Single changes to a minibinder against a DUF7352 domain-containing protein

The starting design is a 94-residue helical minibinder that rests on strands and loops of its target, a DUF7352 domain-containing protein, mainly through helices 1 and 4. All structures and outcomes here are computed, and none has been confirmed by experiment.

Target sequence: MKVFKYPLEVRSNVLTVPFGAQILSVGQQNGQLCLWALVEPDARDVQIEITVVGTGWDIKGSLADFVDGFLGTVQVGAFVWHVFDTTMGAPHE

Starting design: SERERIERSFDAVGEKTTERLFGIAGTEEEKRAYRDIMRALRDRYARLLPRGPSAAAIVAIVEEEARRRLRAAFPESEADFLLEYIARFLRALA

Backbone model:
């Protein structure tokens, strides 16, 4: 097993990760918002959805879809970002 | 109705996650197995609604059925990954 790092962008991210990936933490490295996961590198690929929003932003969708997938809050410079695994959230238009 | 809301959520999320989780490296057989499991869980959840268990009790029952079906259809590590996501979904429904 290894720890992999995934850079994140604001709003929607579709990440390709090894099947069975366990998200360990979200944070920043050198001003870059990142997600770290414990993975088996040889496992086959799946996609997950990660959503990043700022404090006070309007969020479309069900509150419950976000709360159960919450991964953490990260300060990057003057900005505060909230990171959610939204893979199991209902699709939006 | 509550039943219709639950069924629509299972159907919409099941279709989306079939493509997310199995679209890159999944076989058609694996996609079918996953869809069949999600449908079975939807049907079990819907049957429990009128019988009167609390939402937490329904989630516990359906989650245990998910564990059994996933472990029967997929290797343990894959089944556990899928179960973690399905458990979140069930809690969000309740």
């Amino acid at each position: 097993m290894k720890v992999f790092k995934y850079p994140l962008e604001v709003r929607s991210n579709v990440l390709t990760v090894p099947f069975g990936a366990q998200i360990l933490s979200v944070g920043q490295q050198n001003g870059q918002l990142c997600l770290w996961a414990l993975v088996e590198p040889d496992a086959r690929d799946v996609q997950i959805e990660i959503t990043v929003v700022g404090t006070g932003w309007d969020i479309k969708g069900s509150l419950a879809d976000f709360v159960d997938g919450f991964l953490g809050t990260v300060q990057v410079g003057a900005f505060v970002w909230h990171v959610f695994d939204t893979t199991m959230g209902a699709p939006h238009e | 109705s509550e039943r219709e809301r639950i069924e629509r959520s299972f159907d919409a999320v099941g279709e989306k996650t079939t493509e997310r989780l199995f679209g890159i490296a999944g076989t058609e057989e694996e996609k079918r197995a996953y869809r069949d499991i999600m449908r079975a869980l939807r049907d079990r959840y819907a049957r429990l609604l009128p019988r009167g268990p609390s939402a937490a009790a329904i989630v516990a029952i359906v989650e245990e059925e998910a564990r059994r079906r996933l472990r029967a259809a997929f290797p343990e590590s894959e089944a556990d990954f899928l179960l973690e996501y399905i458990a979140r979904f069930l809690r969000a429904l309740a």

Helix 1 lies against the target's Q47, E49 and the loop from T86 to P91. Helix 4 runs from the target's F19 and R44, past its D85 and M88, to its A64 and D68. Each variant makes one change to the reference, meaning the best design so far, and is compared with it.

Y85H, in helix 4, is predicted to be tolerated. Like tyrosine, histidine hydrogen-bonds to the target's D85 and packs against its T87 and M88, giving up only the packing on D85. The smaller ring seems to do much the same job, and the starting design remains the reference.

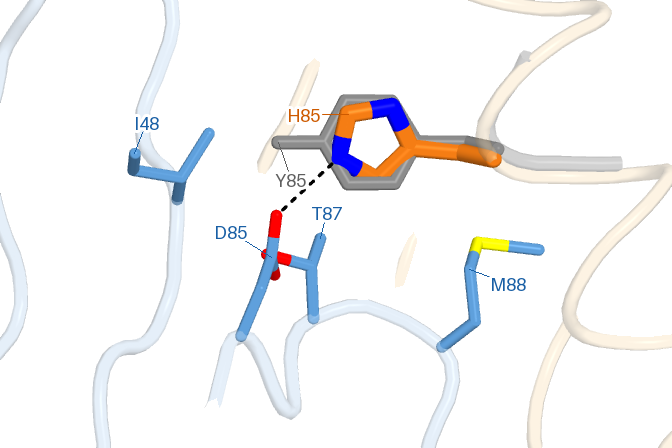
Y85H beside target D85, T87 and M88, with the old side chain gray, the new one orange and target residues blue. Each close-up shows one of several predicted models, with close polar atoms joined by dashes; the description keeps to bonds found in a majority of the models.

With P50G, in helix 2, predicted affinity is essentially unchanged. Neither residue makes steady contact with the target, which probably explains why trading rigid proline for flexible glycine matters so little. Proline stays.

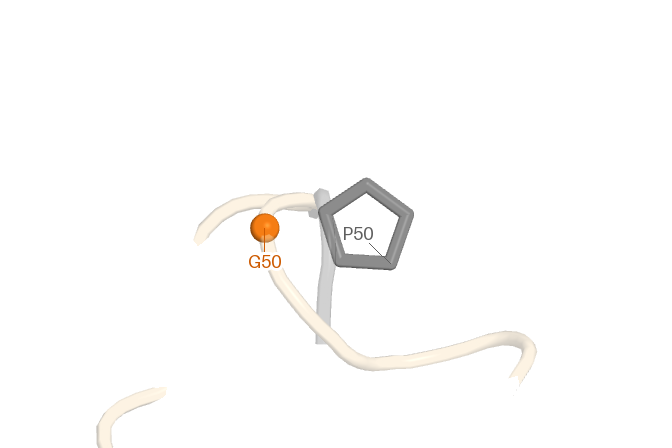
P50G, with no target residue near enough to be drawn.

L21V, in helix 1, gives a poorer predicted binder. Leucine only grazes the target's D45, V46 and Q47, whereas valine packs against its F19 and V46, and binder T17 loses contact with target T87. Valine branches close to the backbone and suits helices less well, so it may unsettle this one despite the added packing.

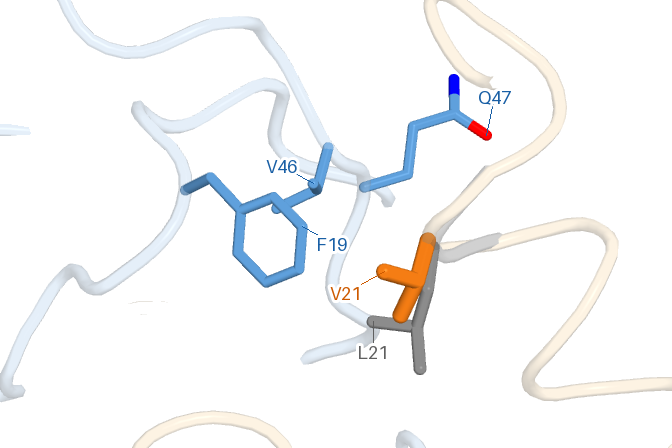
L21V near target F19, V46 and Q47.

Y85R is predicted to be advantageous. Arginine turns the hydrogen bond with the target's D85 into a salt bridge and still packs on its M88, though no longer on D85 or T87. Elsewhere, binder F81 gains packing on target I48, while binder A92 loses a backbone hydrogen bond to target D68. A long, positive side chain plausibly suits the aspartate better than either ring does. This variant becomes the reference.

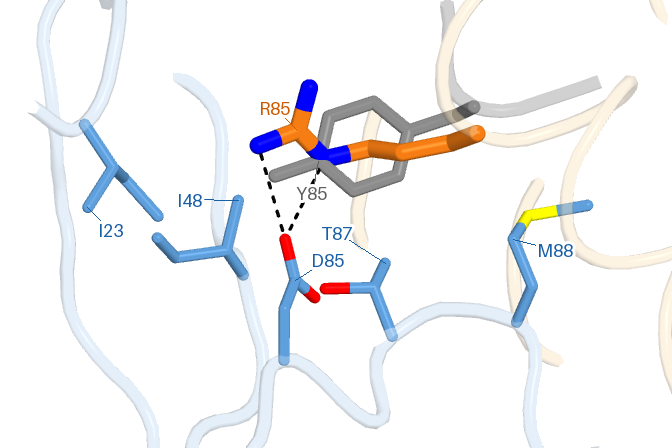
Y85R with target I48, D85, T87 and M88.

A25S, in the loop after helix 1, is predicted to be harmless. Alanine packs on the target's R44 and hydrogen-bonds to it through the backbone; serine instead bonds to the backbone of target D45. The exchange looks about even and is not carried forward.

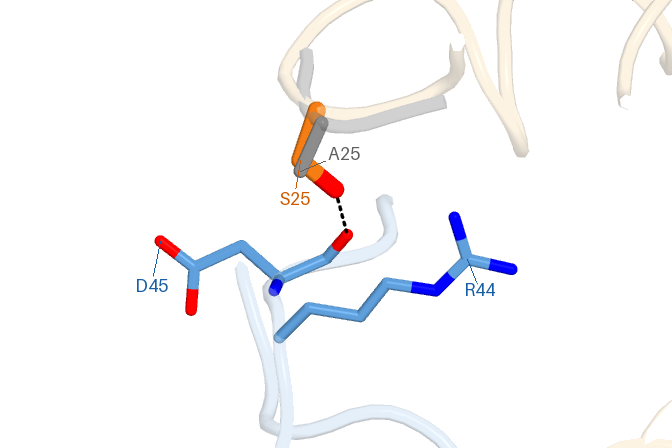
A25S next to target R44 and D45.

The modelled interface deteriorates sharply with E78M, in helix 4. Methionine preserves the packing on the target's F19 but cannot make glutamate's salt bridge with its R44, and binder F81 slips off target I48. Hydrophobic contact alone apparently cannot replace the charge pair here.

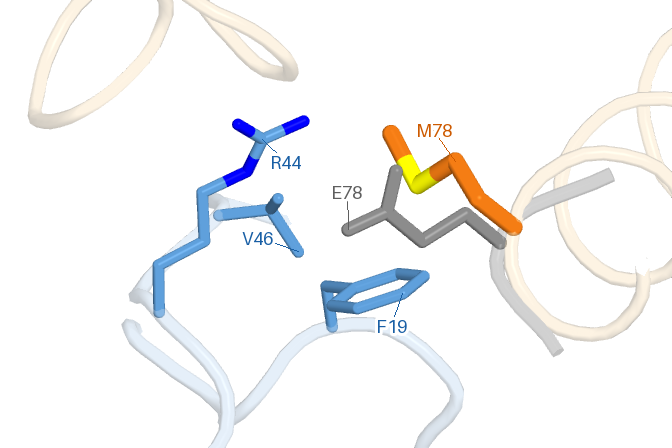
E78M with target F19, R44 and V46.

L82F, one turn further along, is predicted to be very damaging. Both side chains pack on the target's F19, and the variant even adds packing of binder L21 on target V46 and binder R85 on target T87. The contacts do not explain the drop, though the rigid ring may be too bulky for this spot.

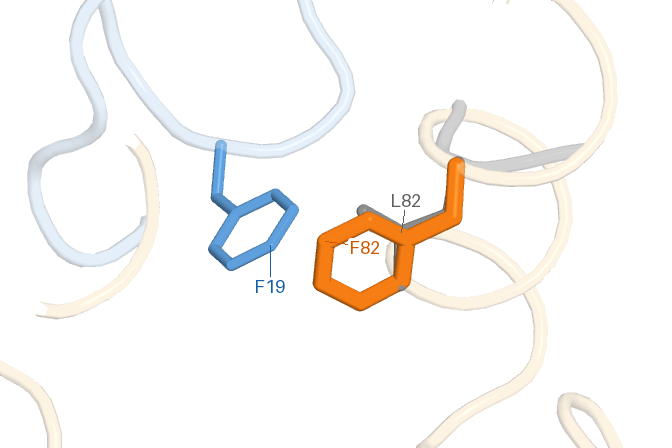
L82F beside target F19.

Predicted affinity decreases with K16L, in helix 1. Lysine forms a salt bridge with the target's E49 and hydrogen-bonds to the backbone of its T86, T87 and G89. Leucine retains only the packing on target P91. Binder R20 leaves target V14 and Q47 and takes up the backbone bonds to T86 and T87, but apparently cannot make up for the lysine.

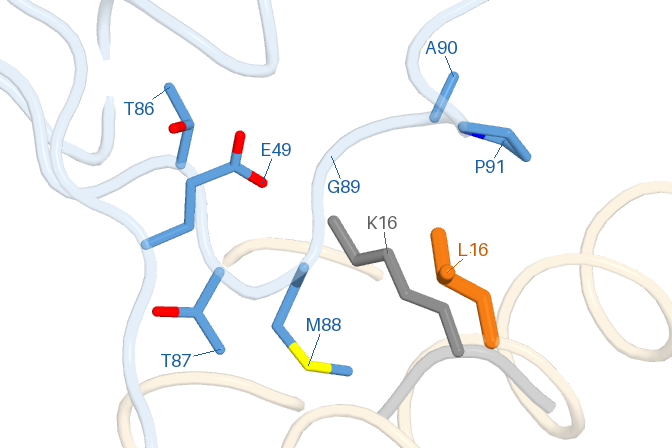
K16L with target E49 and the loop from T86 to P91.

A92L, near the end of helix 4, leaves the modelled interface about as good as before. Alanine packs on the target's A64, and leucine reaches its D65 and F66 instead. There seems to be room for a larger side chain but no reward for it, so alanine stays.

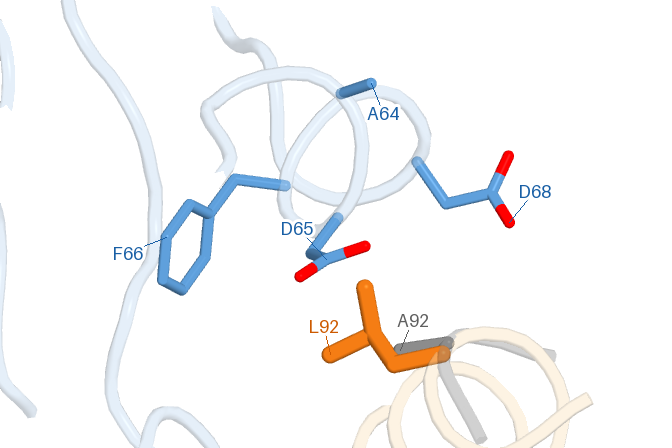
A92L near target A64, D65, F66 and D68.

R85N is predicted to be harmful. Short, neutral asparagine still packs on the target's M88 but loses the salt bridge with its D85. Binder F81 also loses target I48, and binder R91 its salt bridge with target D68. New hydrogen bonds from binder E84 and A92, to target Q22 and D68 respectively, do not compensate. Alongside the tyrosine and histidine results, this suggests that both reach and positive charge count at this position.

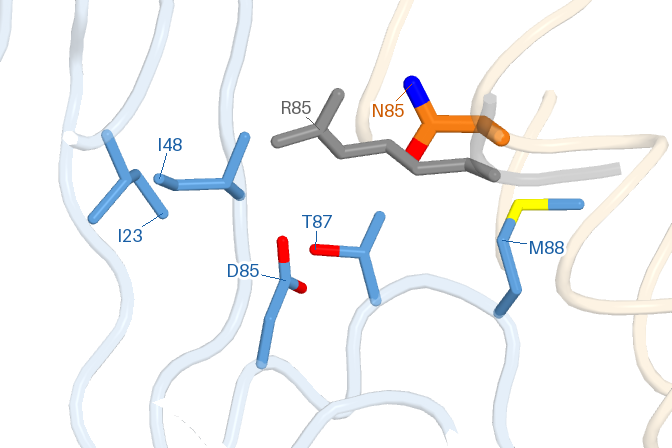
R85N with target I48, D85, T87 and M88.

F74M, in the loop before helix 4, is predicted to be tolerated. Phenylalanine only brushes the target's R44, and methionine has no steady contact. Binder R20 also loses its salt bridge with target E49, which suggests that this pair contributes little. The reference stands.

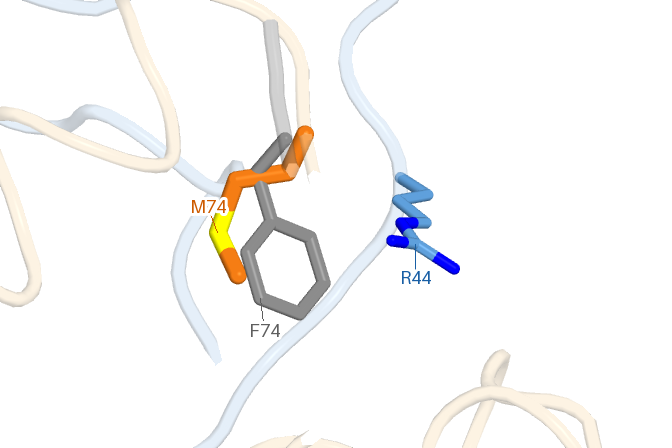
F74M near target R44.

Y34I, in helix 2, makes a much poorer predicted binder. Tyrosine has just a glancing contact with the target's M88 and isoleucine no steady one, yet the whole binder shifts. Its A12, V13 and K16 lose contacts with target P91, M88 and E49 respectively, while its R20 and L21 move onto M88. The tyrosine may support the binder's own helix packing, and so position the residues that do touch the target.

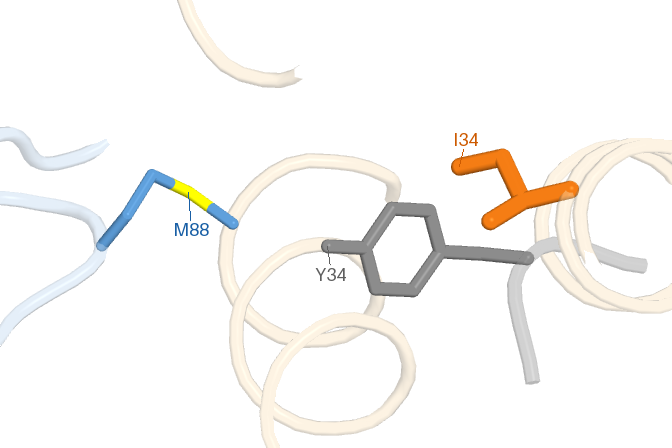
Y34I near target M88.

With V13F, in helix 1, predicted affinity decreases steeply. Valine and phenylalanine both pack against the target's M88, so the contacts offer no explanation. One possibility is that the large ring crowds the target loop where compact valine fits.

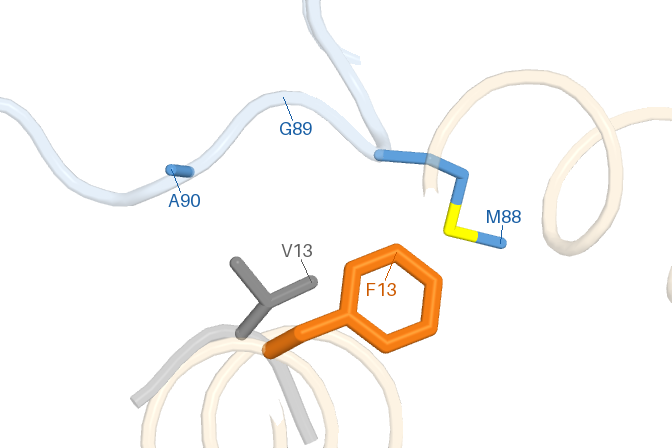
V13F beside target M88, G89 and A90.

Next door, A12K makes no real difference to predicted affinity. Lysine packs on the target's P91 as alanine does and finds no charged partner. The position probably has open space beside it, and the change is not kept.

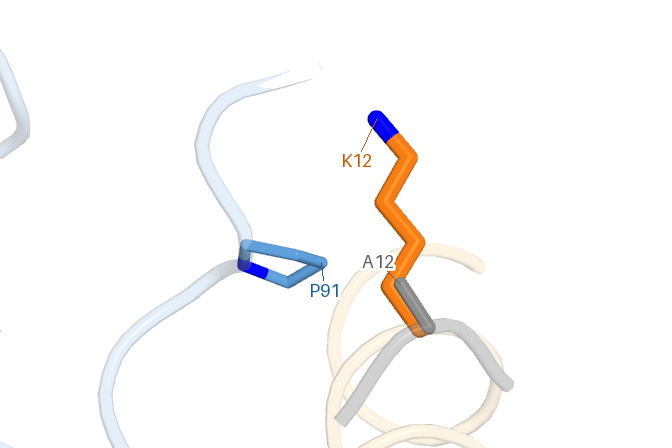
A12K next to target P91.

K16E is predicted to be severely damaging. Glutamate loses the salt bridge with the target's E49 and the backbone hydrogen bonds, and merely skims its G89 and P91. Binder V13 and R20 also lose their packing on target M88 and V14 respectively. An acidic side chain and backbone carbonyls favor a positive hydrogen-bond donor, which would explain why neutral leucine is harmful and a negative charge more so.

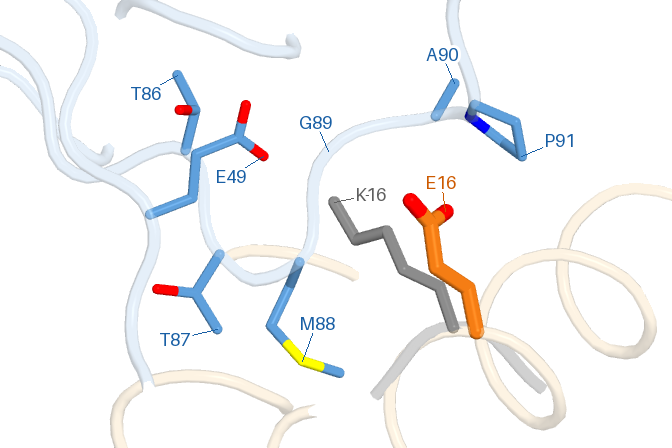
K16E with target E49 and the loop from T86 to P91.

E30F, in helix 2, is predicted to be harmless. A salt bridge with the target's R44 gives way to packing on its F19. Helix 1 contacts rearrange too, with binder L21 taking over R20's backbone hydrogen bond to target Q47. The new packing may offset the lost charge pair, or binder E78 may be partner enough for that arginine. Glutamate stays.

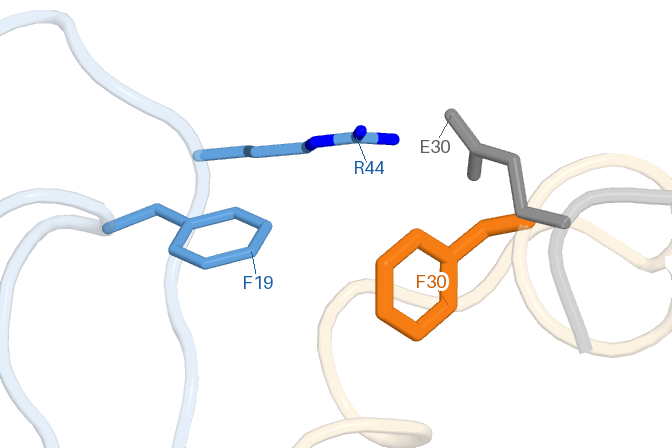
E30F with target F19 and R44.

The modelled interface improves with R20L, in helix 1. Leucine keeps the packing and the backbone-to-backbone hydrogen bond with the target's Q47, while giving up arginine's packing on its V14 and salt bridge with its E49. Binder R85 gains packing on target T87. Lost contacts hardly explain a gain, but binder K16 already pairs with E49, and a less flexible, helix-friendly leucine may settle against Q47 at lower cost. The change is kept.

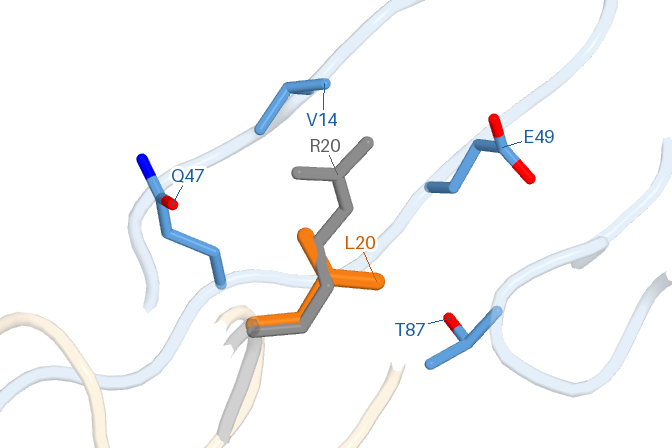
R20L with target V14, Q47, E49 and T87.

The best design overall therefore carries Y85R and R20L. It is a far better predicted binder than the starting design, and its interface is modelled with confidence.

Final design: SERERIERSFDAVGEKTTELLFGIAGTEEEKRAYRDIMRALRDRYARLLPRGPSAAAIVAIVEEEARRRLRAAFPESEADFLLERIARFLRALA

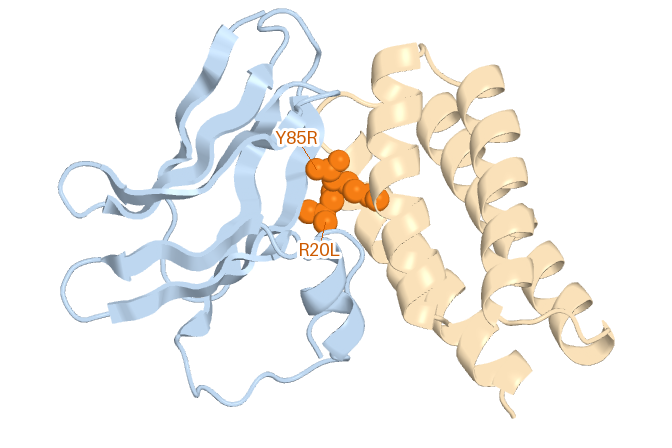
The whole final complex, with the target pale blue, the binder pale orange and the changed side chains as orange spheres.

For this target, the predictions favor three well-placed charges on the binder: lysine at 16 for the target's E49 and loop backbone, glutamate at 78 for its R44, and arginine at 85 for its D85. Not every salt bridge matters equally, since binder position 30 tolerates losing one and position 20 does better with leucine against target Q47.

Around those charges, the predictions favor modestly sized hydrophobic residues, with valine at 13 against target M88 and leucine at 82 against target F19. Binder F22, F81 and F89 also pack on these two target residues, but were not varied. Keep binder L21 and Y34 despite their light contact, while positions 12, 25, 50, 74 and 92 each tolerate the substitution tried. The changes to avoid are phenylalanine at 13 or 82, loss of the charge at 16, 78 or 85, and especially a negative charge at 16.